Mutating a minibinder against a Clostridium PTS enzyme IIBC component

The starting design was a helical minibinder of 79 residues that lay against a PTS system enzyme IIBC component from Clostridium, possibly a single domain of that protein.

Target sequence: MNLIEKDLIFKEDFVSLDQAFKCLSKRFLERGLVKQGYLEALMEREKNYPTGIDLTAVSQEFPNIAIPHTESMYCNVTKVIVIKLERDIVSKDMMNPDKDLNVKYLFMILNKDGGEQSNILAKIMEFATNKENISMLAASDSLDSIYDVVNKLNA

Starting binder: NKKEEVEKVIEEFIEAVESGKEDESFEEKLEELAEKLSKILGMPEDYVYFLALLEYKLMRDESYEDIKKGMIELFFNRL

Here is the predicted structure of the unmutated complex.
């Protein structure tokens, strides 16, 4: 499965999840990765069903992540876009939606077929709960090094 | 009531996983759980799947009884 592409890995200095979604959705639309209506659907989905994941259960020092996604009808491709945030931004905890989390990484899922969603979520969770993967990711600052680590999702 | 429905679905899932029978994979059992809970909770099936998967993975060193209780509590808070 070819979920990760090198040119779909970014380093960004967003100040909020709202800003991130607006900027990234415009970029995805311009590249033909998504359809009109994606931004609004993404924002509504995250508002109602937050995707922040508290990784301190795996290791106390692990950075938290979010996995924002929306319905397959808005997607033209099946890819995972990885964003390393220069500064943590606030997301809501998926397991406890009233709780704020500081997240360092966004794993944004585009899934045109819908039928692979459970597999993609499971792959991301297996990657993110592996101590070696998160340690290597945390040590990676260049786009090439980030790609080398997250390319494991292609296995 | 909905609480009893949630408990029953989760108990059935834990019993199926605990039995260890190979006629359904873990993923298939989890998909069935997510489908049933999605209807009870009015939540997207893939979101329910991921909630259940995450809870199970975080508690995988616990007894099946404790995993069951944790999953019931998780989904009671979503009613």
């Amino acid at each position: 499965m070819n979920l990760i592409e090198k040119d779909l890995i970014f380093k960004e200095d967003f100040v909020s999840l709202d800003q991130a979604f607006k900027c990234l959705s415009k970029r995805f639309l311009e590249r033909g990765l998504v359809k009109q209506g994606y931004l609004e659907a993404l924002m509504e989905r995250e508002k109602n069903y937050p995707t922040g994941i508290d990784l301190t259960a795996v290791s106390q020092e692990f950075p938290n992540i979010a996995i924002p996604h929306t319905e397959s009808m808005y997607c033209n491709v099946t890819k995972v876009i990885v964003i390393k945030l220069e500064r943590d931004i606030v997301s809501k905890d998926m397991m406890n939606p009233d709780k704020d989390l500081n997240v360092k990484y966004l794993f944004m899922i585009l899934n045109k077929d819908g039928g692979e969603q459970s597999n993609i979520l499971a792959k991301i969770m297996e990657f993110a709960t592996n101590k070696e993967n998160i340690s290597m990711l945390a040590a990676s600052d260049s786009l090439d090094s980030i790609y080398d680590v997250v390319n494991k999702l292609n296995a | 009531n909905k609480k009893e429905e949630v408990e029953k679905v989760i108990e059935e899932f834990i019993e199926a996983v605990e039995s260890g029978k190979e006629d359904e994979s873990f993923e298939e059992k989890l998909e069935e759980l997510a489908e049933k809970l999605s209807k009870i909770l009015g939540m997207p099936e893939d979101y329910v799947y991921f909630l259940a998967l995450l809870e199970y993975k975080l508690m995988r060193d616990e007894s099946y009884e404790d995993i069951k209780k944790g999953m019931i509590e998780l989904f009671f808070n979503r009613l």

Binder helix 3 made most of the interface. Its middle rested on a greasy patch around target I53, M94, M95 and M125, while its ends formed salt bridges with target R45 and E126. The preceding loop and helix 4 added contacts at the edges.

All structures and binding effects here came from prediction, not from laboratory tests. Each candidate was compared with the parent sequence, the best design up to that point. Residues are the binder's unless marked as the target's.

1. M43->F/D46->E changed a loop methionine lying against target Y49 and an aspartate bonded to target R45 and Q117. Predicted binding dropped sharply. F43 moved to target M94, and E46 kept the salt bridge but not the hydrogen bond to target Q117. Y47 also left target P50, so the mutations may have displaced this end of the helix.

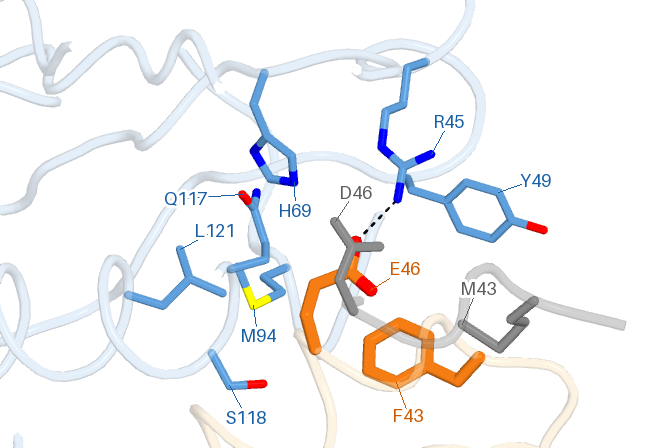
D46->E and M43->F near target R45, Y49, M94 and Q117, with old side chains gray, new ones orange and target residues blue. These views use one predicted model apiece and draw its polar contacts as dashes; the description keeps to bonds found in a majority of the models.

2. In E31->H/F50->Y/E55->M, E31 had grazed target S118, F50 had sat among target I53, I67, M94, L121 and M125, and E55 had touched target M95. The modelled result was a large loss relative to the parent sequence. H31 made no steady contact and M55 stayed on target M95. Y50 shifted toward target H69 and I109, perhaps because its hydroxyl suited the greasy site poorly.

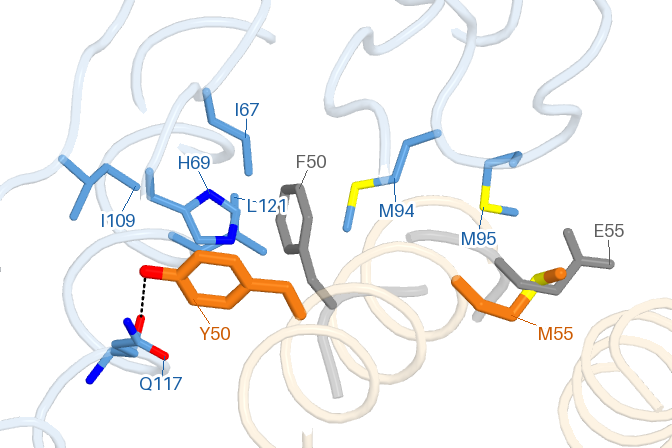
F50->Y and E55->M with target I67, H69, M95 and I109.

3. L51->F/L54->Y replaced leucines resting on target M94 and M95 (L51) and target I53, M95 and M125 (L54). The computed effect on binding was strongly unfavorable. Both rings kept those partners, and Y54 hydrogen-bonded to the backbone of target D54. However, Y47 lost target P50 and E55 lost target M95, suggesting that the combined bulk shifted the helix.

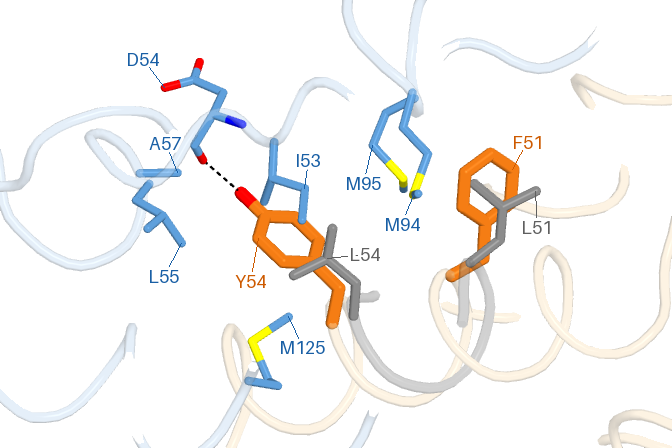
L54->Y and L51->F beside target I53, D54, M94 and M95.

4. D46->N/L58->P/L74->E altered the partner of target R45 and leucines touching target A57 and M95, respectively. The mutations were predicted to weaken binding greatly, and the candidate could not be placed reliably. Losing a salt bridge, putting proline in a helix or setting a charge against methionine could each have contributed.

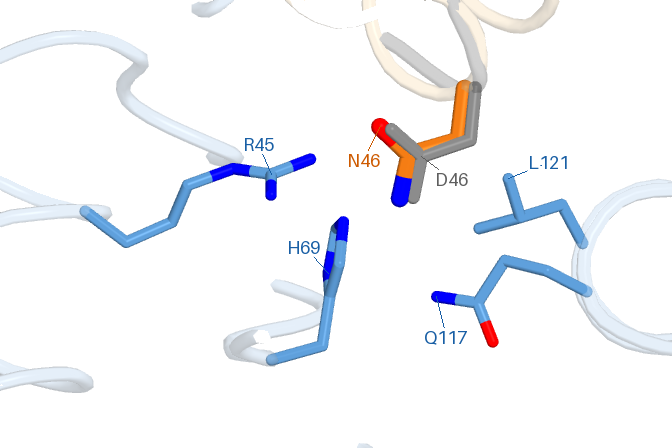
D46->N laid onto the parent's pose, near target R45, H69 and Q117.

5. P44->A/L51->A/L54->M changed the proline against target R45 and Y49 and both leucines over target M95. The prediction suggested much poorer binding. A44 gained a backbone hydrogen bond to target Y49 but left target R45, and M54 kept the leucine's partners. A51 scarcely reached target M94 and M95, which probably left them poorly covered.

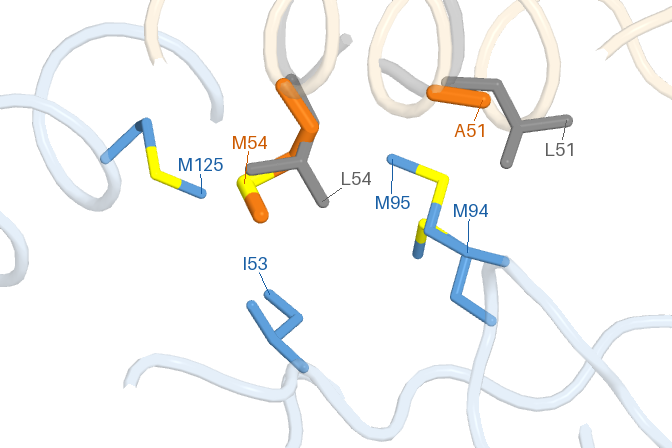
L54->M and L51->A with target I53, M94, M95 and M125.

6. D46->E/Y47->K lengthened the acid facing target R45 and replaced a tyrosine that lay on target Y49, P50 and M94 and hydrogen-bonded to that proline's backbone. Modelled binding came out far weaker than for the parent sequence. No dependable pose emerged, though a lysine so close to target R45 may have been repelled.

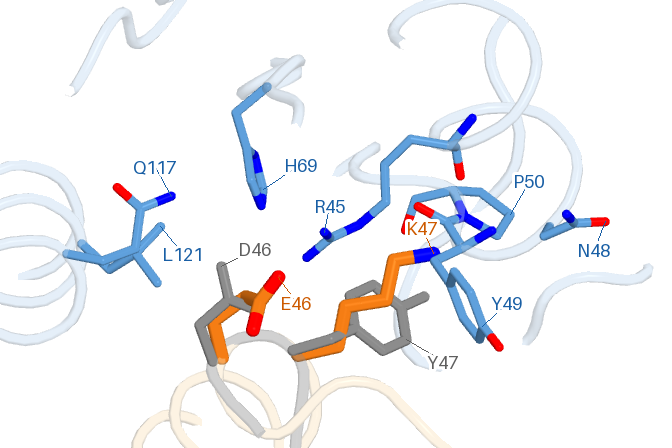
Y47->K and D46->E placed on the parent's pose, beside target R45, Y49 and P50.

7. In Y49->G/L53->A/R78->E, Y49 had touched target S118, L53 had touched target A122, and R78 had reached target P97 and the backbone of target M94. Predicted binding fell steeply, and the binder's position was uncertain. The mutations removed packing surface and a hydrogen bond donor, and glycine may also have loosened the helix.

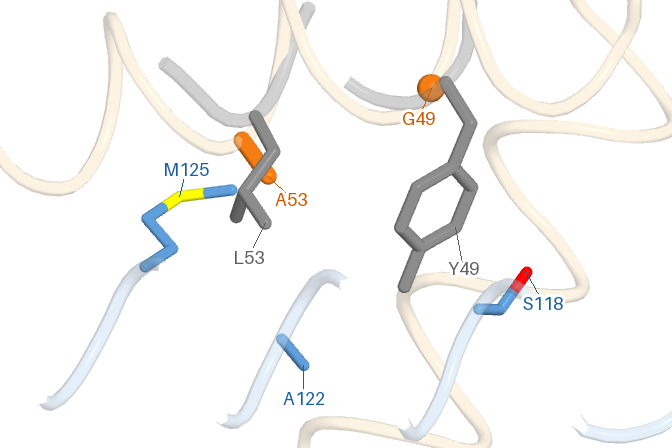
L53->A and Y49->G opposite target S118, A122 and M125.

8. Y47->V/K57->N replaced the tyrosine bonded to target P50 and a lysine that lay along target M125 and paired with target E126. The computed result was a large loss. V47 touched only target Y49, while N57 hardly reached target M125 and made no salt bridge. Shorter side chains had apparently given up polar anchors at both ends of the helix.

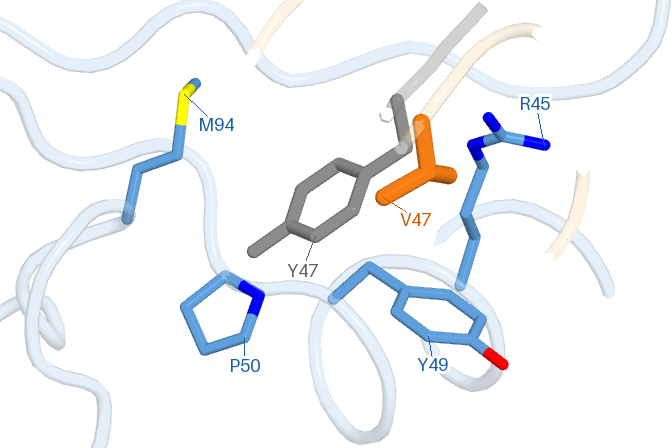
Y47->V with target R45, Y49, P50 and M94.

9. E31->H/Y47->L changed the glutamate skirting target S118 and the tyrosine spanning target Y49, P50 and M94. The predicted effect was highly unfavorable. H31 gained a hydrogen bond to target S118, but L47 kept only target Y49, and both M43 and P44 lost contacts. Leucine could not replace the bond to target P50, which may have helped seat the neighboring loop.

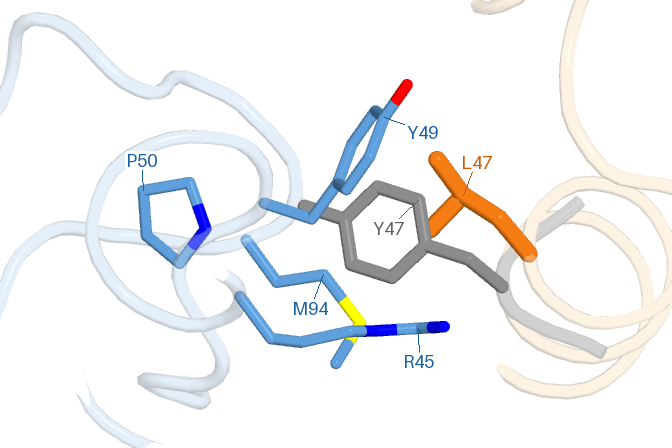
Y47->L with target R45, Y49, P50 and M94.

10. Y49->T/L54->V exchanged the tyrosine on target S118 and the leucine on target I53, M95 and M125. The pair was predicted to improve binding. T49 stayed on target S118, V54 added target M94 and L121, and F50 traded target I53 for target H69, I109 and Q117. The smaller side chains may have let the helix settle closer. This candidate became the parent sequence.

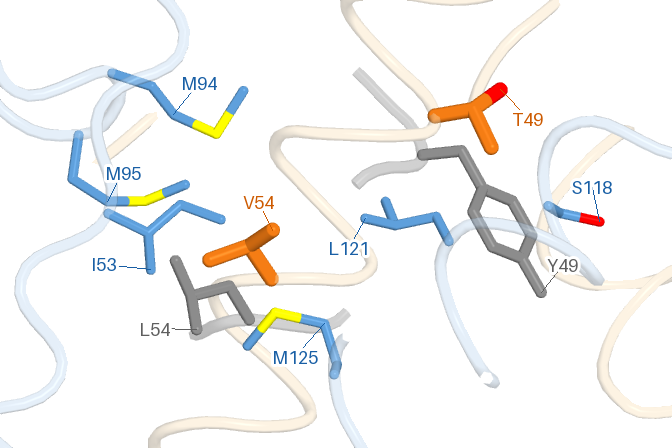
L54->V and Y49->T with target I53, M94, M95, S118 and L121.

11. L53->F/V54->F replaced the leucine on target L121 and A122 and the valine in the middle of the greasy patch. Modelling suggested much poorer binding. F53 added target M125, but F54 lost target M94 and L121, and T49 and F50 each lost a contact. Adding adjacent rings while F50 remained may have crowded the interface.

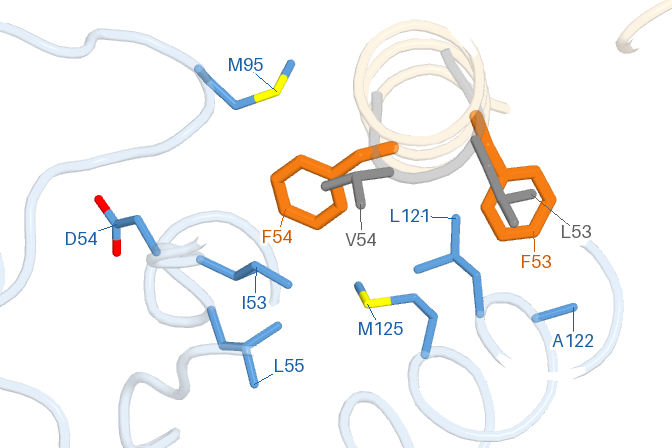
V54->F and L53->F against target I53, M95, L121, A122 and M125.

12. In F50->Y/L51->Y, the phenylalanine had sat among target I67, H69, M94, I109, Q117 and L121, and the leucine on target M94 and M95. Predicted binding came out far weaker than for the parent sequence. Y51 kept both methionines, while Y50 hydrogen-bonded to target Q117 and left target I67, M94 and I109. As in candidate 2, the hydroxyl seemed to draw the ring away from nonpolar partners.

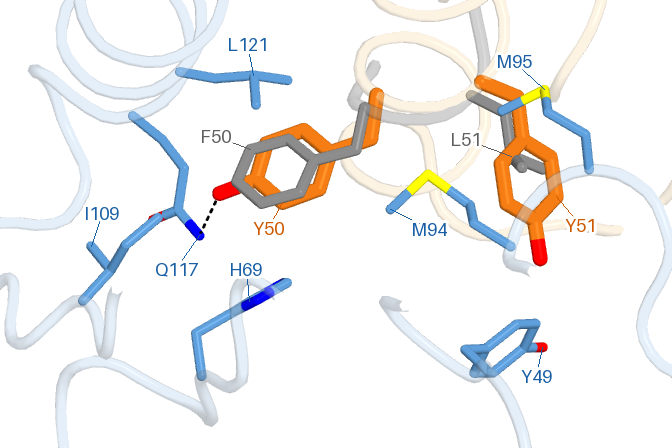
F50->Y and L51->Y near target H69, M94, M95 and Q117.

13. L53->F/V54->F/R78->F changed the residues flanking target L121 and the arginine bonded to the backbone of target M94. Computed binding dropped heavily. Neither F53 nor F54 reached target L121, and F78 touched target P97 without a hydrogen bond. Since candidate 11 had fared badly with R78 intact, the rings at 53 and 54 were probably enough to explain the loss.

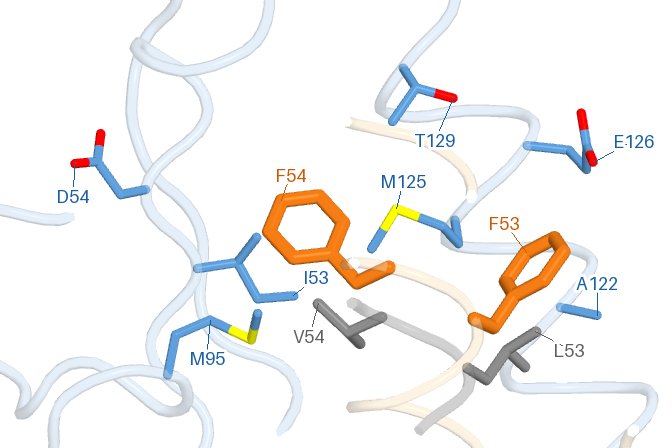
V54->F and L53->F with target I53, M95, A122 and M125.

14. L30->I/Y47->F/R78->Y altered a leucine brushing target S118 and the hydrogen bond donors to the backbone of target P50 and M94. The predicted result was a loss relative to the parent sequence. I30 had no stable contact, F47 still lay on target Y49 and M94, and Y78 only grazed target M94 and P97. Both hydrogen bonds were gone, a likely cost that new contacts from E27 and E31 did not offset.

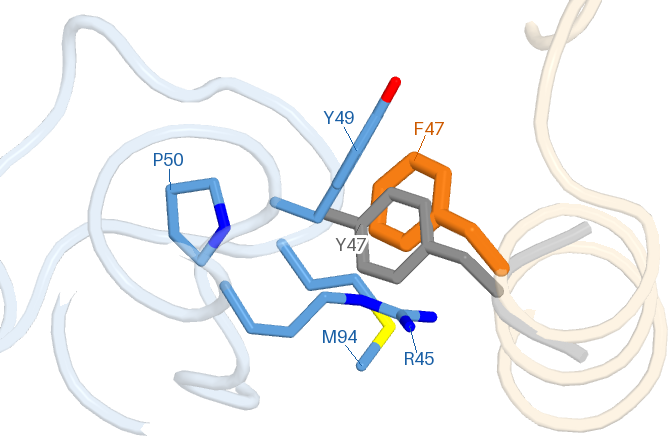
Y47->F with target R45, Y49, P50 and M94.

15. In T49->F/F50->L/L53->F, T49 had touched target S118, F50 had filled the site by target I67 and M94, and L53 had touched target L121 and A122. The modelled effect on binding was favorable. F49 covered target S118, L121 and A122, F53 covered target A122, M125 and E126, and L50 fitted among target I67, M94, L121 and M125. E27 also hydrogen-bonded to the backbone of target N119. The smaller residue at 50 may have made room for the rings, though no mutation was tested alone. This candidate became the parent sequence.

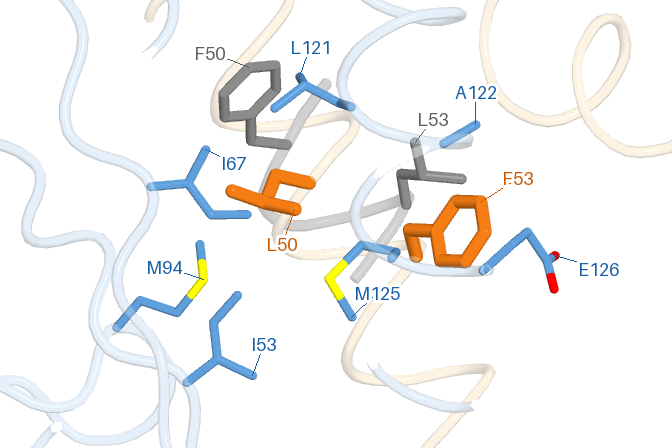
F50->L and L53->F among target I67, M94, L121, A122 and M125.

16. Y47->Q/V54->F replaced the tyrosine bonded to target P50 and the valine on target I53, M95 and M125. The pair was predicted to have little effect on binding. Q47 made fewer packing contacts but preserved the hydrogen bond, and F54 added target M94. The mutations may have offset each other, or L50 may have left room for a ring at 54. The parent sequence was kept.

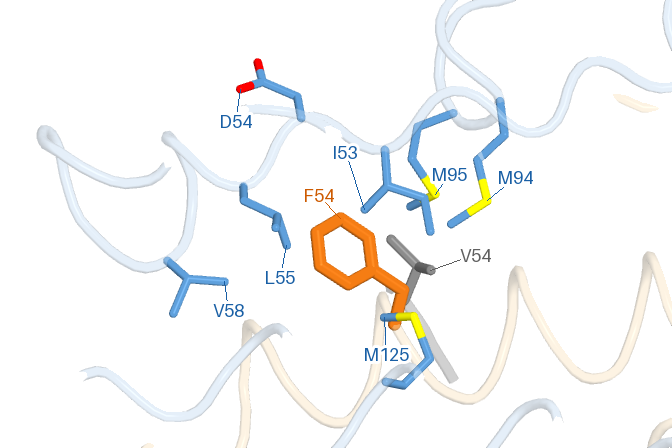
V54->F with target I53, M94, M95 and M125.

17. D46->E/L51->W/E55->R changed the aspartate bonded to target R45, H69 and Q117, the leucine on target M94 and the glutamate on target M95. The prediction suggested poorer binding. W51 spread onto target I53, D54, A57 and M95, but E46 lost target Q117, R55 found no steady partner and E27 left target N119. Those losses apparently outweighed the tryptophan's wider coverage.

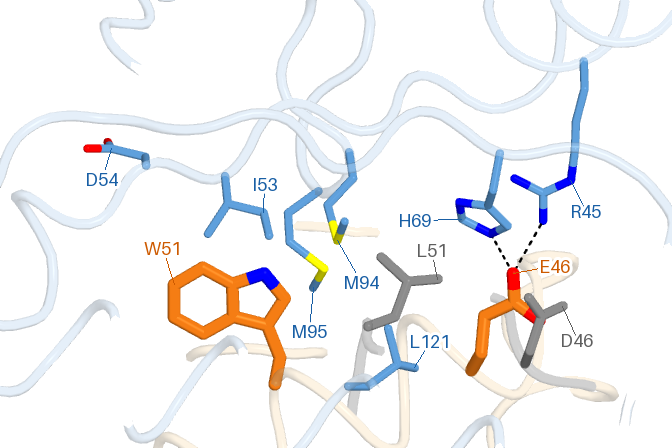
D46->E and L51->W with target R45, I53, H69, M94 and M95.

Candidate 15 was the best design overall, with a confidently modelled interface and better predicted binding than the start. It carried Y49->F/F50->L/L53->F/L54->V.

Final binder: NKKEEVEKVIEEFIEAVESGKEDESFEEKLEELAEKLSKILGMPEDYVFLLAFVEYKLMRDESYEDIKKGMIELFFNRL

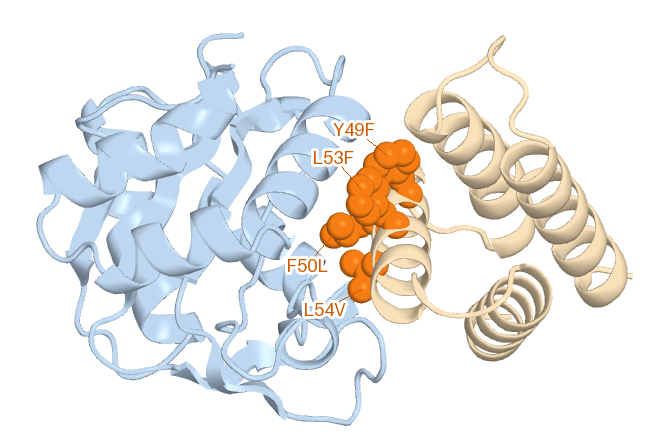
The final complex, with the target pale blue, the binder pale orange and side chains that differ from the start as orange spheres.

The predictions favored a nonpolar face on helix 3, with compact aliphatic residues at 50, 51 and 54 over target I53, I67, M94 and M95, and phenylalanines at 49 and 53 along the target helix from S118 to E126. Size appeared to depend on the neighbors, since F53 helped or was tolerated alongside F49, L50 and V54, but fared badly with T49, F50 and F54.

Around that core, the predictions favored aspartate at 46 for target R45 and Q117, tyrosine or possibly glutamine at 47 to bond to the backbone of target P50, lysine at 57 for target E126, and arginine at 78 for the backbone of target M94. They disfavored candidates with glutamate at 46, tyrosine at 50, alanine or an aromatic ring at 51, no hydrogen bond donor at 47, or glycine or proline within helix 3. Every candidate combined mutations, so these preferences for single positions remained inferences.